User: Which surface of the DUF2007 domain-containing protein from an Acidobacteriota bacterium does this minibinder cover?

The target sequence is MVNPEMTPILKTNDQGLLAVIESVLKGAEIPYFIRGAEAASLMPVNATIVVPAQFADAAKALLKETQEVHKSAES

The starting binder is SRVRRLIRKIENRIKKYKKTGEAPSKKEIEDFIDDIIDLEKDKEKKLLLKLLKKIVKKIKSKKLLADILFKLRIVAKSILRKQQ

Backbone model:
């Protein structure tokens, strides 16, 4: 894709959650970028994981497997 | 603490990788993941870690295993921070 749209799939300020999601995406060979991670200083900033639009459904499907509670419409 | 001991074990394995170039095995990564799951309180993170363990079973790239080792250190440290 020459002009990819990037789809956000997760926004978090939790470094541990971010690291787990990155590991999952890396292992599944889904390309991703972290927006907000280059904010070097200062303020706690939510980092956003984005993926090219063509991978968004695959990424969401992987993450939905771990969010059975959300899928079951509990809360 | 158990979390500090886990962090030390991961850091020692990273040191071995940096010194020898020998990437961690799948078994080593799976064992670290199990240790982290045992200490993690967040249900969402536990489920993601269980997914990661399934993915690791299929990884053949030594580079990916090493990358994951570095990420597991970050995960373990995040648990320590929340314990204060």
């Amino acid at each position: 894709m020459v002009n990819p749209e990037m789809t956000p799939i997760l926004k978090t300020n939790d470094q541990g959650l971010l690291a787990v999601i990155e590991s999952v995406l890396k292992g599944a060979e889904i390309p991703y970028f972290i927006r907000g991670a280059e904010a070097a200083s200062l303020m706690p900033v939510n980092a956003t994981i984005v993926v090219p639009a063509q991978f968004a459904d695959a990424a969401k499907a992987l993450l939905k497997e771990t969010q059975e509670v959300h899928k079951s419409a509990e809360s | 603490s158990r979390v500090r001991r886990l962090i030390r074990k991961i850091e020692n394995r990273i040191k071995k990788y940096k010194k020898t170039g020998e990437a961690p095995s799948k078994k080593e990564i799976e064992d670290f993941i199990d240790d982290i799951i045992d200490l993690e309180k967040d249900k969402e993170k536990k489920l993601l870690l269980k997914l990661l363990k399934k993915i690791v079973k299929k990884i053949k790239s030594k580079k990916l295993l090493a990358d994951i080792l570095f990420k597991l250190r970050i995960v373990a440290k995040s648990i320590l921070r929340k314990q204060q």

Expert: It covers the target's helix from Q15 to A28, the adjoining D14, and a second stretch around L62 and T66. The binder's third helix lays leucines across this largely nonpolar surface, with its fourth helix alongside. Binder K45 and K82 form salt bridges with target D14, and binder K71 with target E22. Every structure and binding effect here is a prediction, and none is a measurement.

User: Each trial modifies the best design so far, the template. What does A66Q/S78N do in the binder's fourth helix?

Expert: Predicted affinity stays about level. Position 66 makes no lasting contact as alanine or glutamine. N78 rests against target G16, which serine only grazes, but no benefit shows, so the starting design remains the template.

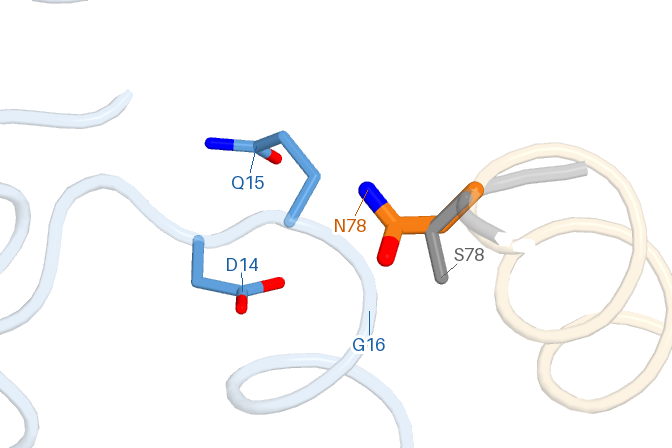
S78N is shown near target D14, Q15 and G16, with the old side chain gray, the new one orange and target residues blue. Only one of the repeated predictions is pictured each time, with dashes for its possible hydrogen bonds; the text follows the consensus of the predictions, so the two can differ.

User: What about L51N/V75R, with a substitution in each contacting helix?

Expert: The modelled interaction gets much weaker, and the binder has no reliable placement. In the template, L51 covers target V24, L62 and T66, while V75 sits on target A19 and V20. Losing either nonpolar contact could be costly, and the pair cannot be separated.

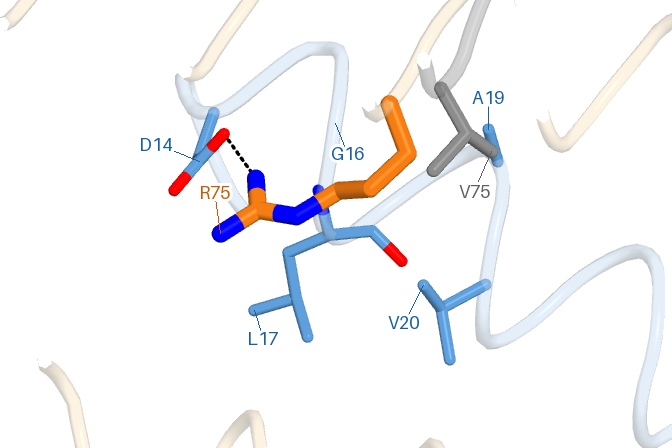
V75R is shown with target G16, L17, A19 and V20.

User: And L48H/I74Y?

Expert: This variant is less likely to bind, by the model. H48 keeps leucine's contacts with target I21 and T66, reaches L17 and hydrogen-bonds to T66. Y74 stays on target A19, though binder K71 stops packing there. Burying a polar ring may cost more than the hydrogen bond repays, but the tyrosine could also be responsible.

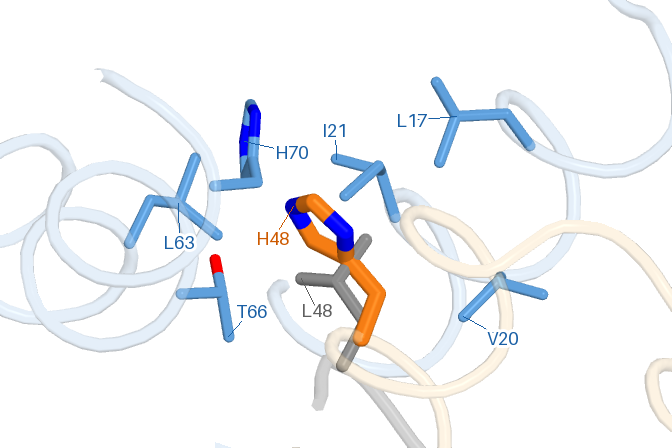
L48H appears among target L17, V20, I21 and T66.

User: How does L47K/S78N fare?

Expert: There is little change in predicted affinity. Position 47, in the third helix, moves from target T66 to V69, and N78 again lies against target G16. Leucine seems dispensable at 47, but the template stays.

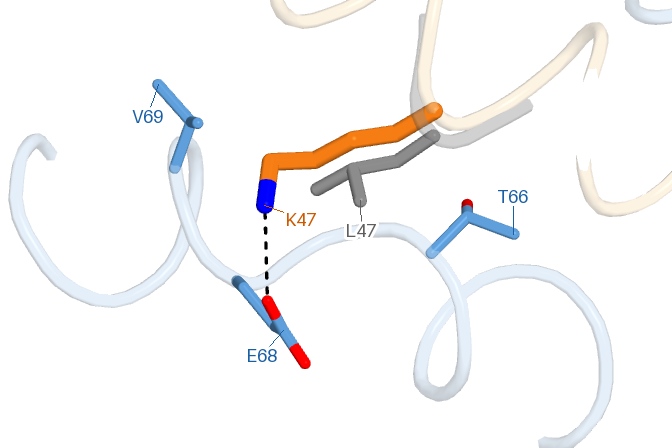
L47K is drawn beside target T66, E68 and V69.

User: What happens with L48F/L51F, both in the third helix?

Expert: Predicted affinity falls sharply, and no dependable bound arrangement emerges. The original leucines together cover target I21, V24, L62 and T66. Phenylalanine is also hydrophobic, so the likely problem is the size and shape of the rigid rings.

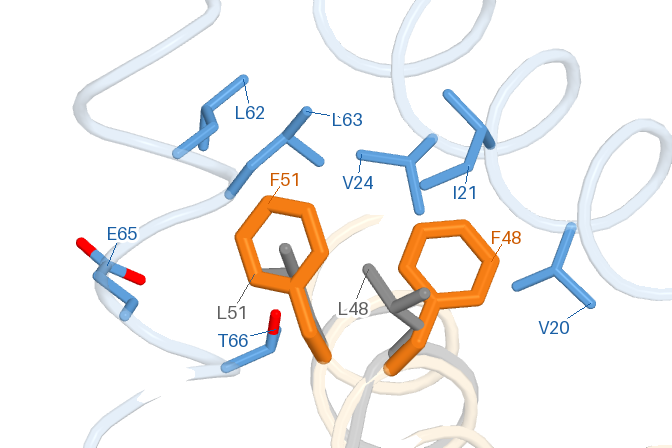
L48F/L51F is overlaid on the template's pose, near target I21, V24, L62 and T66.

User: And L51F/L52Y?

Expert: By the model, this design is far less likely to bind. Its position on the target becomes uncertain. Both original leucines touch target V24, and L52 also meets S23, so aromatic rings may crowd that spot. This trial shares L51F with the previous one, which casts suspicion on that substitution without isolating it.

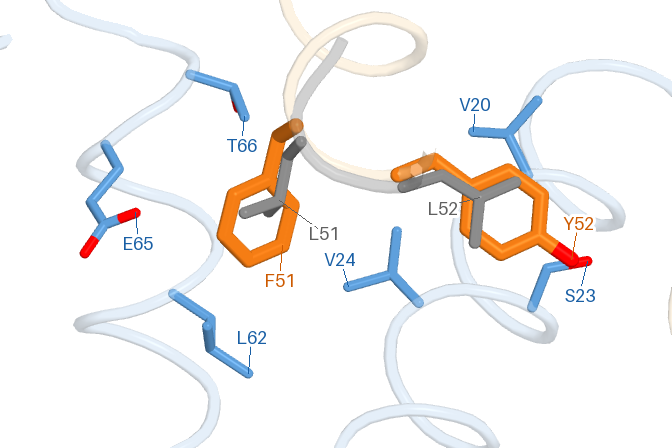
L51F/L52Y is overlaid on the template's pose, near target S23, V24 and L62.

User: What does K45I/L47Q do in the same helix?

Expert: The modelled interaction gets stronger, and this becomes the template. I45 gives up lysine's salt bridge to target D14 but keeps the contact with L17, a natural partner for a nonpolar side chain. Q47 lies against target T66 and now H70, while binder S78 gains a hydrogen bond to the target's G16 backbone. Either substitution could supply the gain.

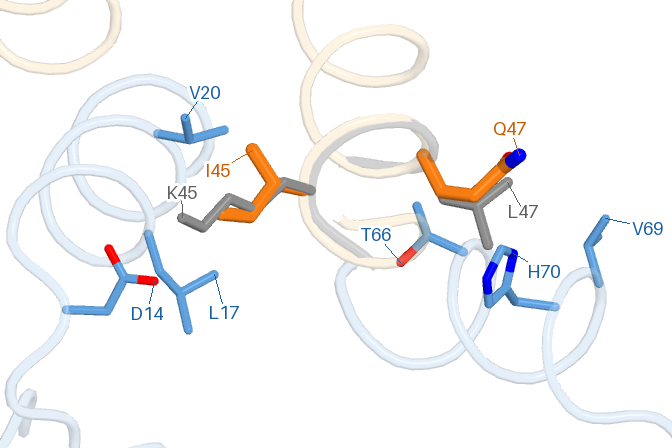
K45I/L47Q is shown with target D14, L17, T66 and H70.

User: What comes of E44Y/L51K on that template?

Expert: Predicted affinity rises, and both substitutions are carried forward. E44 only brushes target Q67, whereas Y44 packs against target L17, L63 and E65 and hydrogen-bonds to the L63 backbone. K51 trades leucine's packing for hydrogen bonds to the backbone of target L62 and K64. Carbonyls exposed where a helix ends suit lysine's positive tip, which may explain the fit.

Nearby, binder Q47 bonds to the target's T66 backbone, and binder L48 shifts from T66 onto target V20 and L63. The gain belongs to the pair.

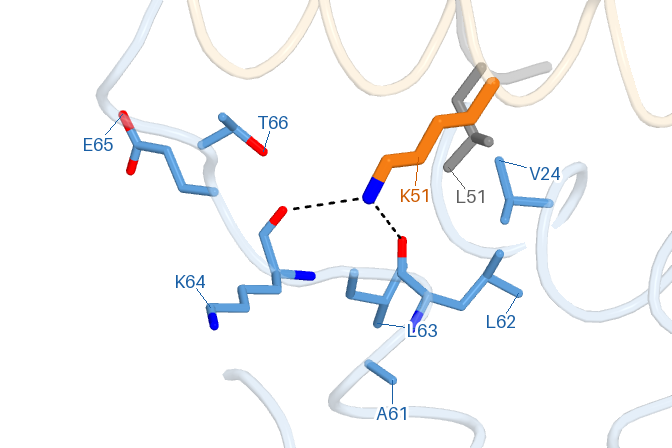
L51K is drawn with target V24, L62, L63 and K64.

User: How about Q47T/L52A?

Expert: The modelled interaction weakens. T47 loses glutamine's hydrogen bond to target T66, and A52 scarcely reaches target V24, where leucine covers both S23 and V24. The shorter side chains probably leave gaps, which new contacts elsewhere, such as binder I55 on target A28, do not offset.

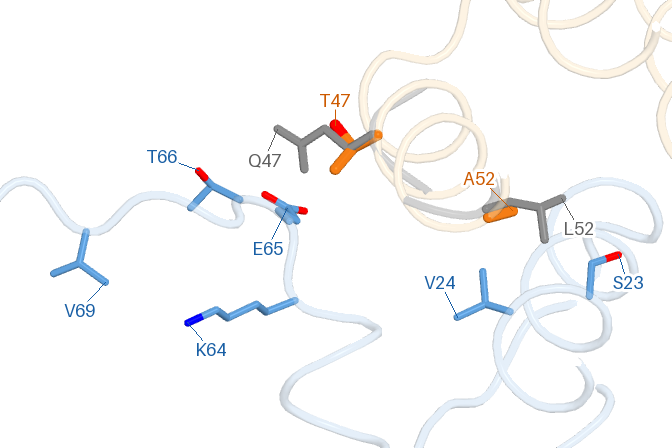
Q47T/L52A appears near target S23, V24 and T66.

User: And L48P/S78N?

Expert: The model makes this one less likely to bind. P48 still touches target V20 and I21 but loses L63, and binder Y44 loses its hold on target L17 and L63. N78 swaps serine's bond to the target's G16 backbone for one to D14. Proline tends to distort helices and is the likelier cause, since S78N appears in earlier neutral trials.

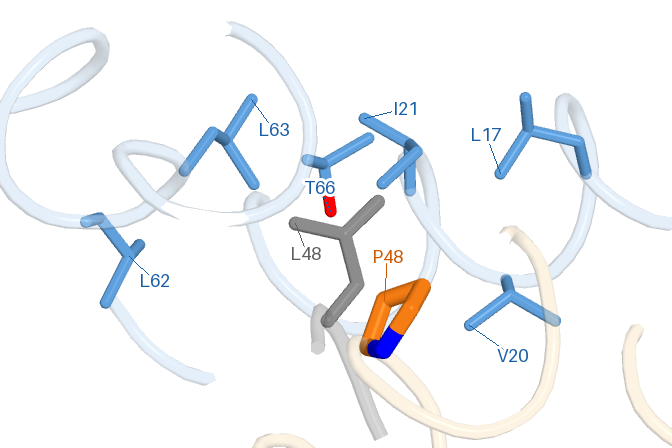
L48P is shown among target V20, I21 and L63.

User: What is the effect of L49G/L64I?

Expert: Predicted affinity hardly moves, so the template is retained. G49 gives up most of leucine's contact with target V20, and binder position 64, in the fourth helix, switches from target K26 to E29. Neither original contact looks essential, though new ones, including binder D67 on target K26, may compensate.

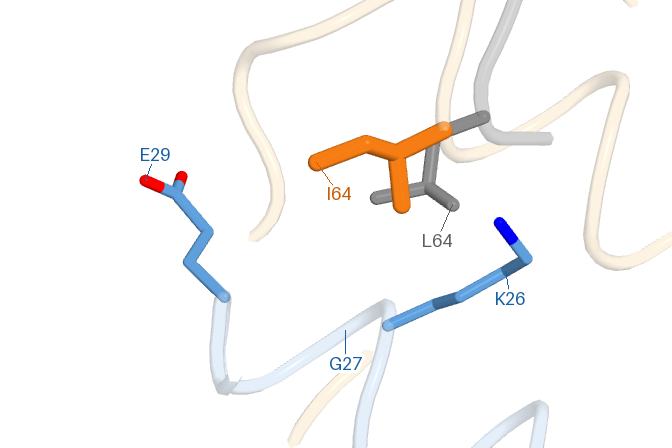
L64I is drawn beside target K26, G27 and E29.

User: What about Y44E/L52M?

Expert: The modelled interaction gets far weaker. Back as glutamate, position 44 makes no stable target contact, and M52 keeps target S23 but loses V24. Binder L48 also leaves target V20 and L63, and binder Q47 loses its backbone hydrogen bond. A new salt bridge from binder K51 to target E65 does not make up for this. The tyrosine probably supports its neighbours, although methionine may share the blame.

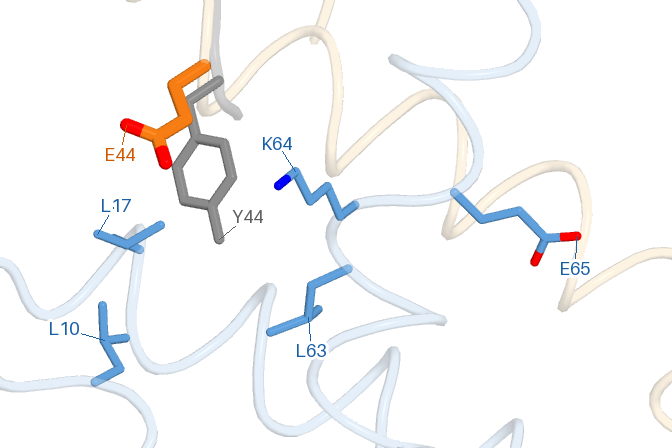
Y44E is shown with target L17, L63 and E65.

User: And Y44L/I59V?

Expert: Predicted affinity falls. L44 touches target L17 and T66 but lacks tyrosine's packing and hydrogen bond at L63. Binder Q47 and K51 lose their bonds to target T66 and L62, respectively. Position 59, in a loop, gives up only a glancing contact with target G27, so the likelier explanation is that leucine cannot replace tyrosine's ring and hydroxyl.

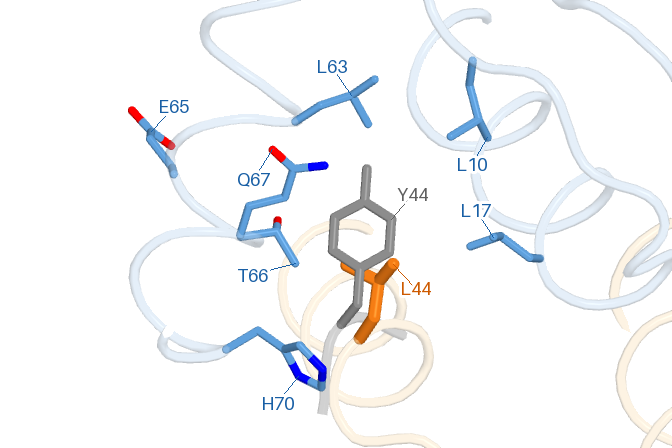
Y44L appears near target L17, L63 and T66.

User: How does Q47I/K51R compare?

Expert: It is about as likely to bind, by the model, and the template stands. I47 loses the hydrogen bond to target T66, but R51 bonds to that backbone as well as those of target L62 and K64. Arginine preserves a long, positive hydrogen-bond donor and may take over glutamine's role.

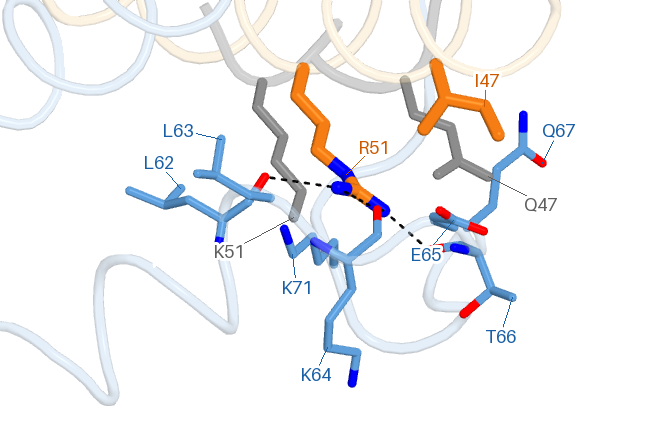
Q47I/K51R is drawn with target L62, K64, E65 and T66.

User: What does K43F/K51Y do?

Expert: The modelled interaction gets weaker. F43 reaches target H70, where lysine has no lasting contact. Y51 packs against target V24 and L62 but forfeits lysine's backbone hydrogen bonds, and binder Y44 stops packing on target L63 and E65. A ring at 51 seems to disturb this network, consistent with the phenylalanine trials.

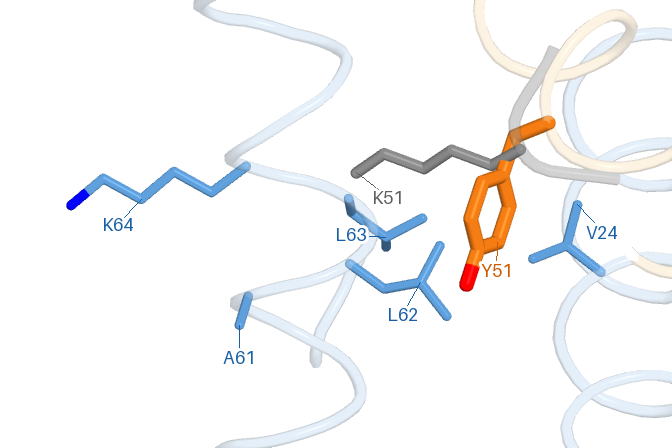
K51Y is shown near target V24, L62 and K64.

User: And Q47S/L48F?

Expert: Predicted affinity drops. S47 only skims target T66. F48 spreads over target L17, I21, L63 and T66 but leaves V20, while binder Y44 loses target L63 and binder K51 loses its bond to target K64. The larger ring may displace the tyrosine, though the shortened side chain at 47 could contribute.

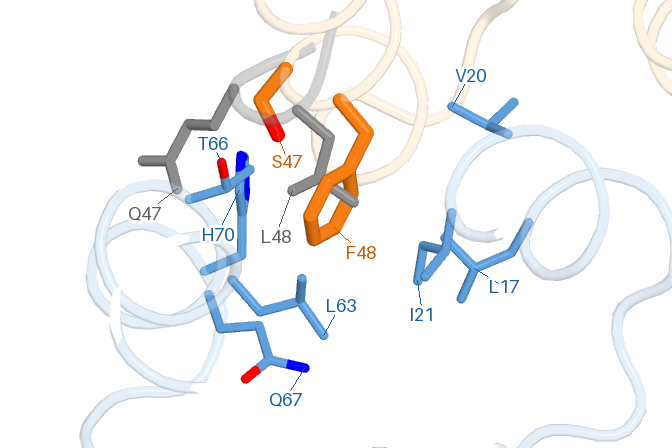
Q47S/L48F appears among target L17, I21, L63 and T66.

User: What about K43Q/I55Q?

Expert: The modelled interaction is essentially unchanged. Position 43 stays clear of the target. Q55 keeps isoleucine's contacts with target V24 and G27 and adds a hydrogen bond to the V24 backbone, while binder K51 loses its bond to target K64. A polar side chain appears acceptable at 55, but neither substitution is kept.

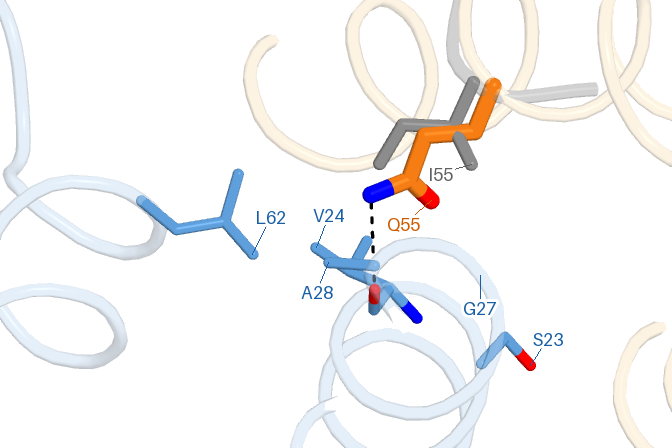
I55Q is drawn beside target V24, G27 and A28.

User: Which design comes out best overall?

Expert: The template carrying E44Y/K45I/L47Q/L51K. Its predicted affinity is far above the starting design's, and its interface is modelled with confidence.

Its sequence is SRVRRLIRKIENRIKKYKKTGEAPSKKEIEDFIDDIIDLEKDKYIKQLLKKLKKIVKKIKSKKLLADILFKLRIVAKSILRKQQ

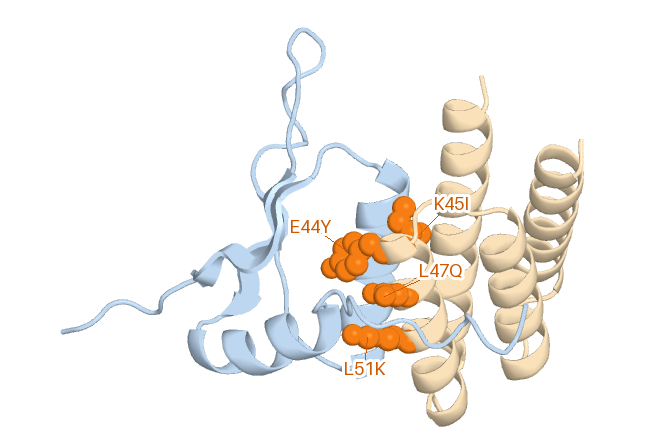
The whole final complex shows the target in pale blue and the binder in pale orange, with side chains that differ from the start as orange spheres.

User: So what does this target want from a binder?

Expert: The predictions favor closely fitted nonpolar packing on the target's L17, V20, I21 and V24, together with hydrogen bonds to its backbone from L62 to T66. Because the substitutions come in pairs, individual preferences remain inferences.

On the binder, the favored residues are tyrosine at 44, bridging target L17 and L63, isoleucine at 45, and leucines at 48 and 52. Position 51 suits lysine or arginine, which can reach the target's backbone. Glutamine at 47 adds another bond, apparently dispensable alongside R51. In the fourth helix, the best design keeps I74 and V75 on target A19, S78 at target G16, and the salt bridges from K71 and K82 to target E22 and D14, though these lysines are untested. Binder positions 49, 55, 64, 66 and 78 look more forgiving.

The predictions argue against rings at 48, 51 or 52, proline at 48, alanine or methionine at 52, the L51N/V75R pair, and replacing Y44 with leucine or glutamate. An added contact appears to be worth little when it costs the binder its hold around target L63.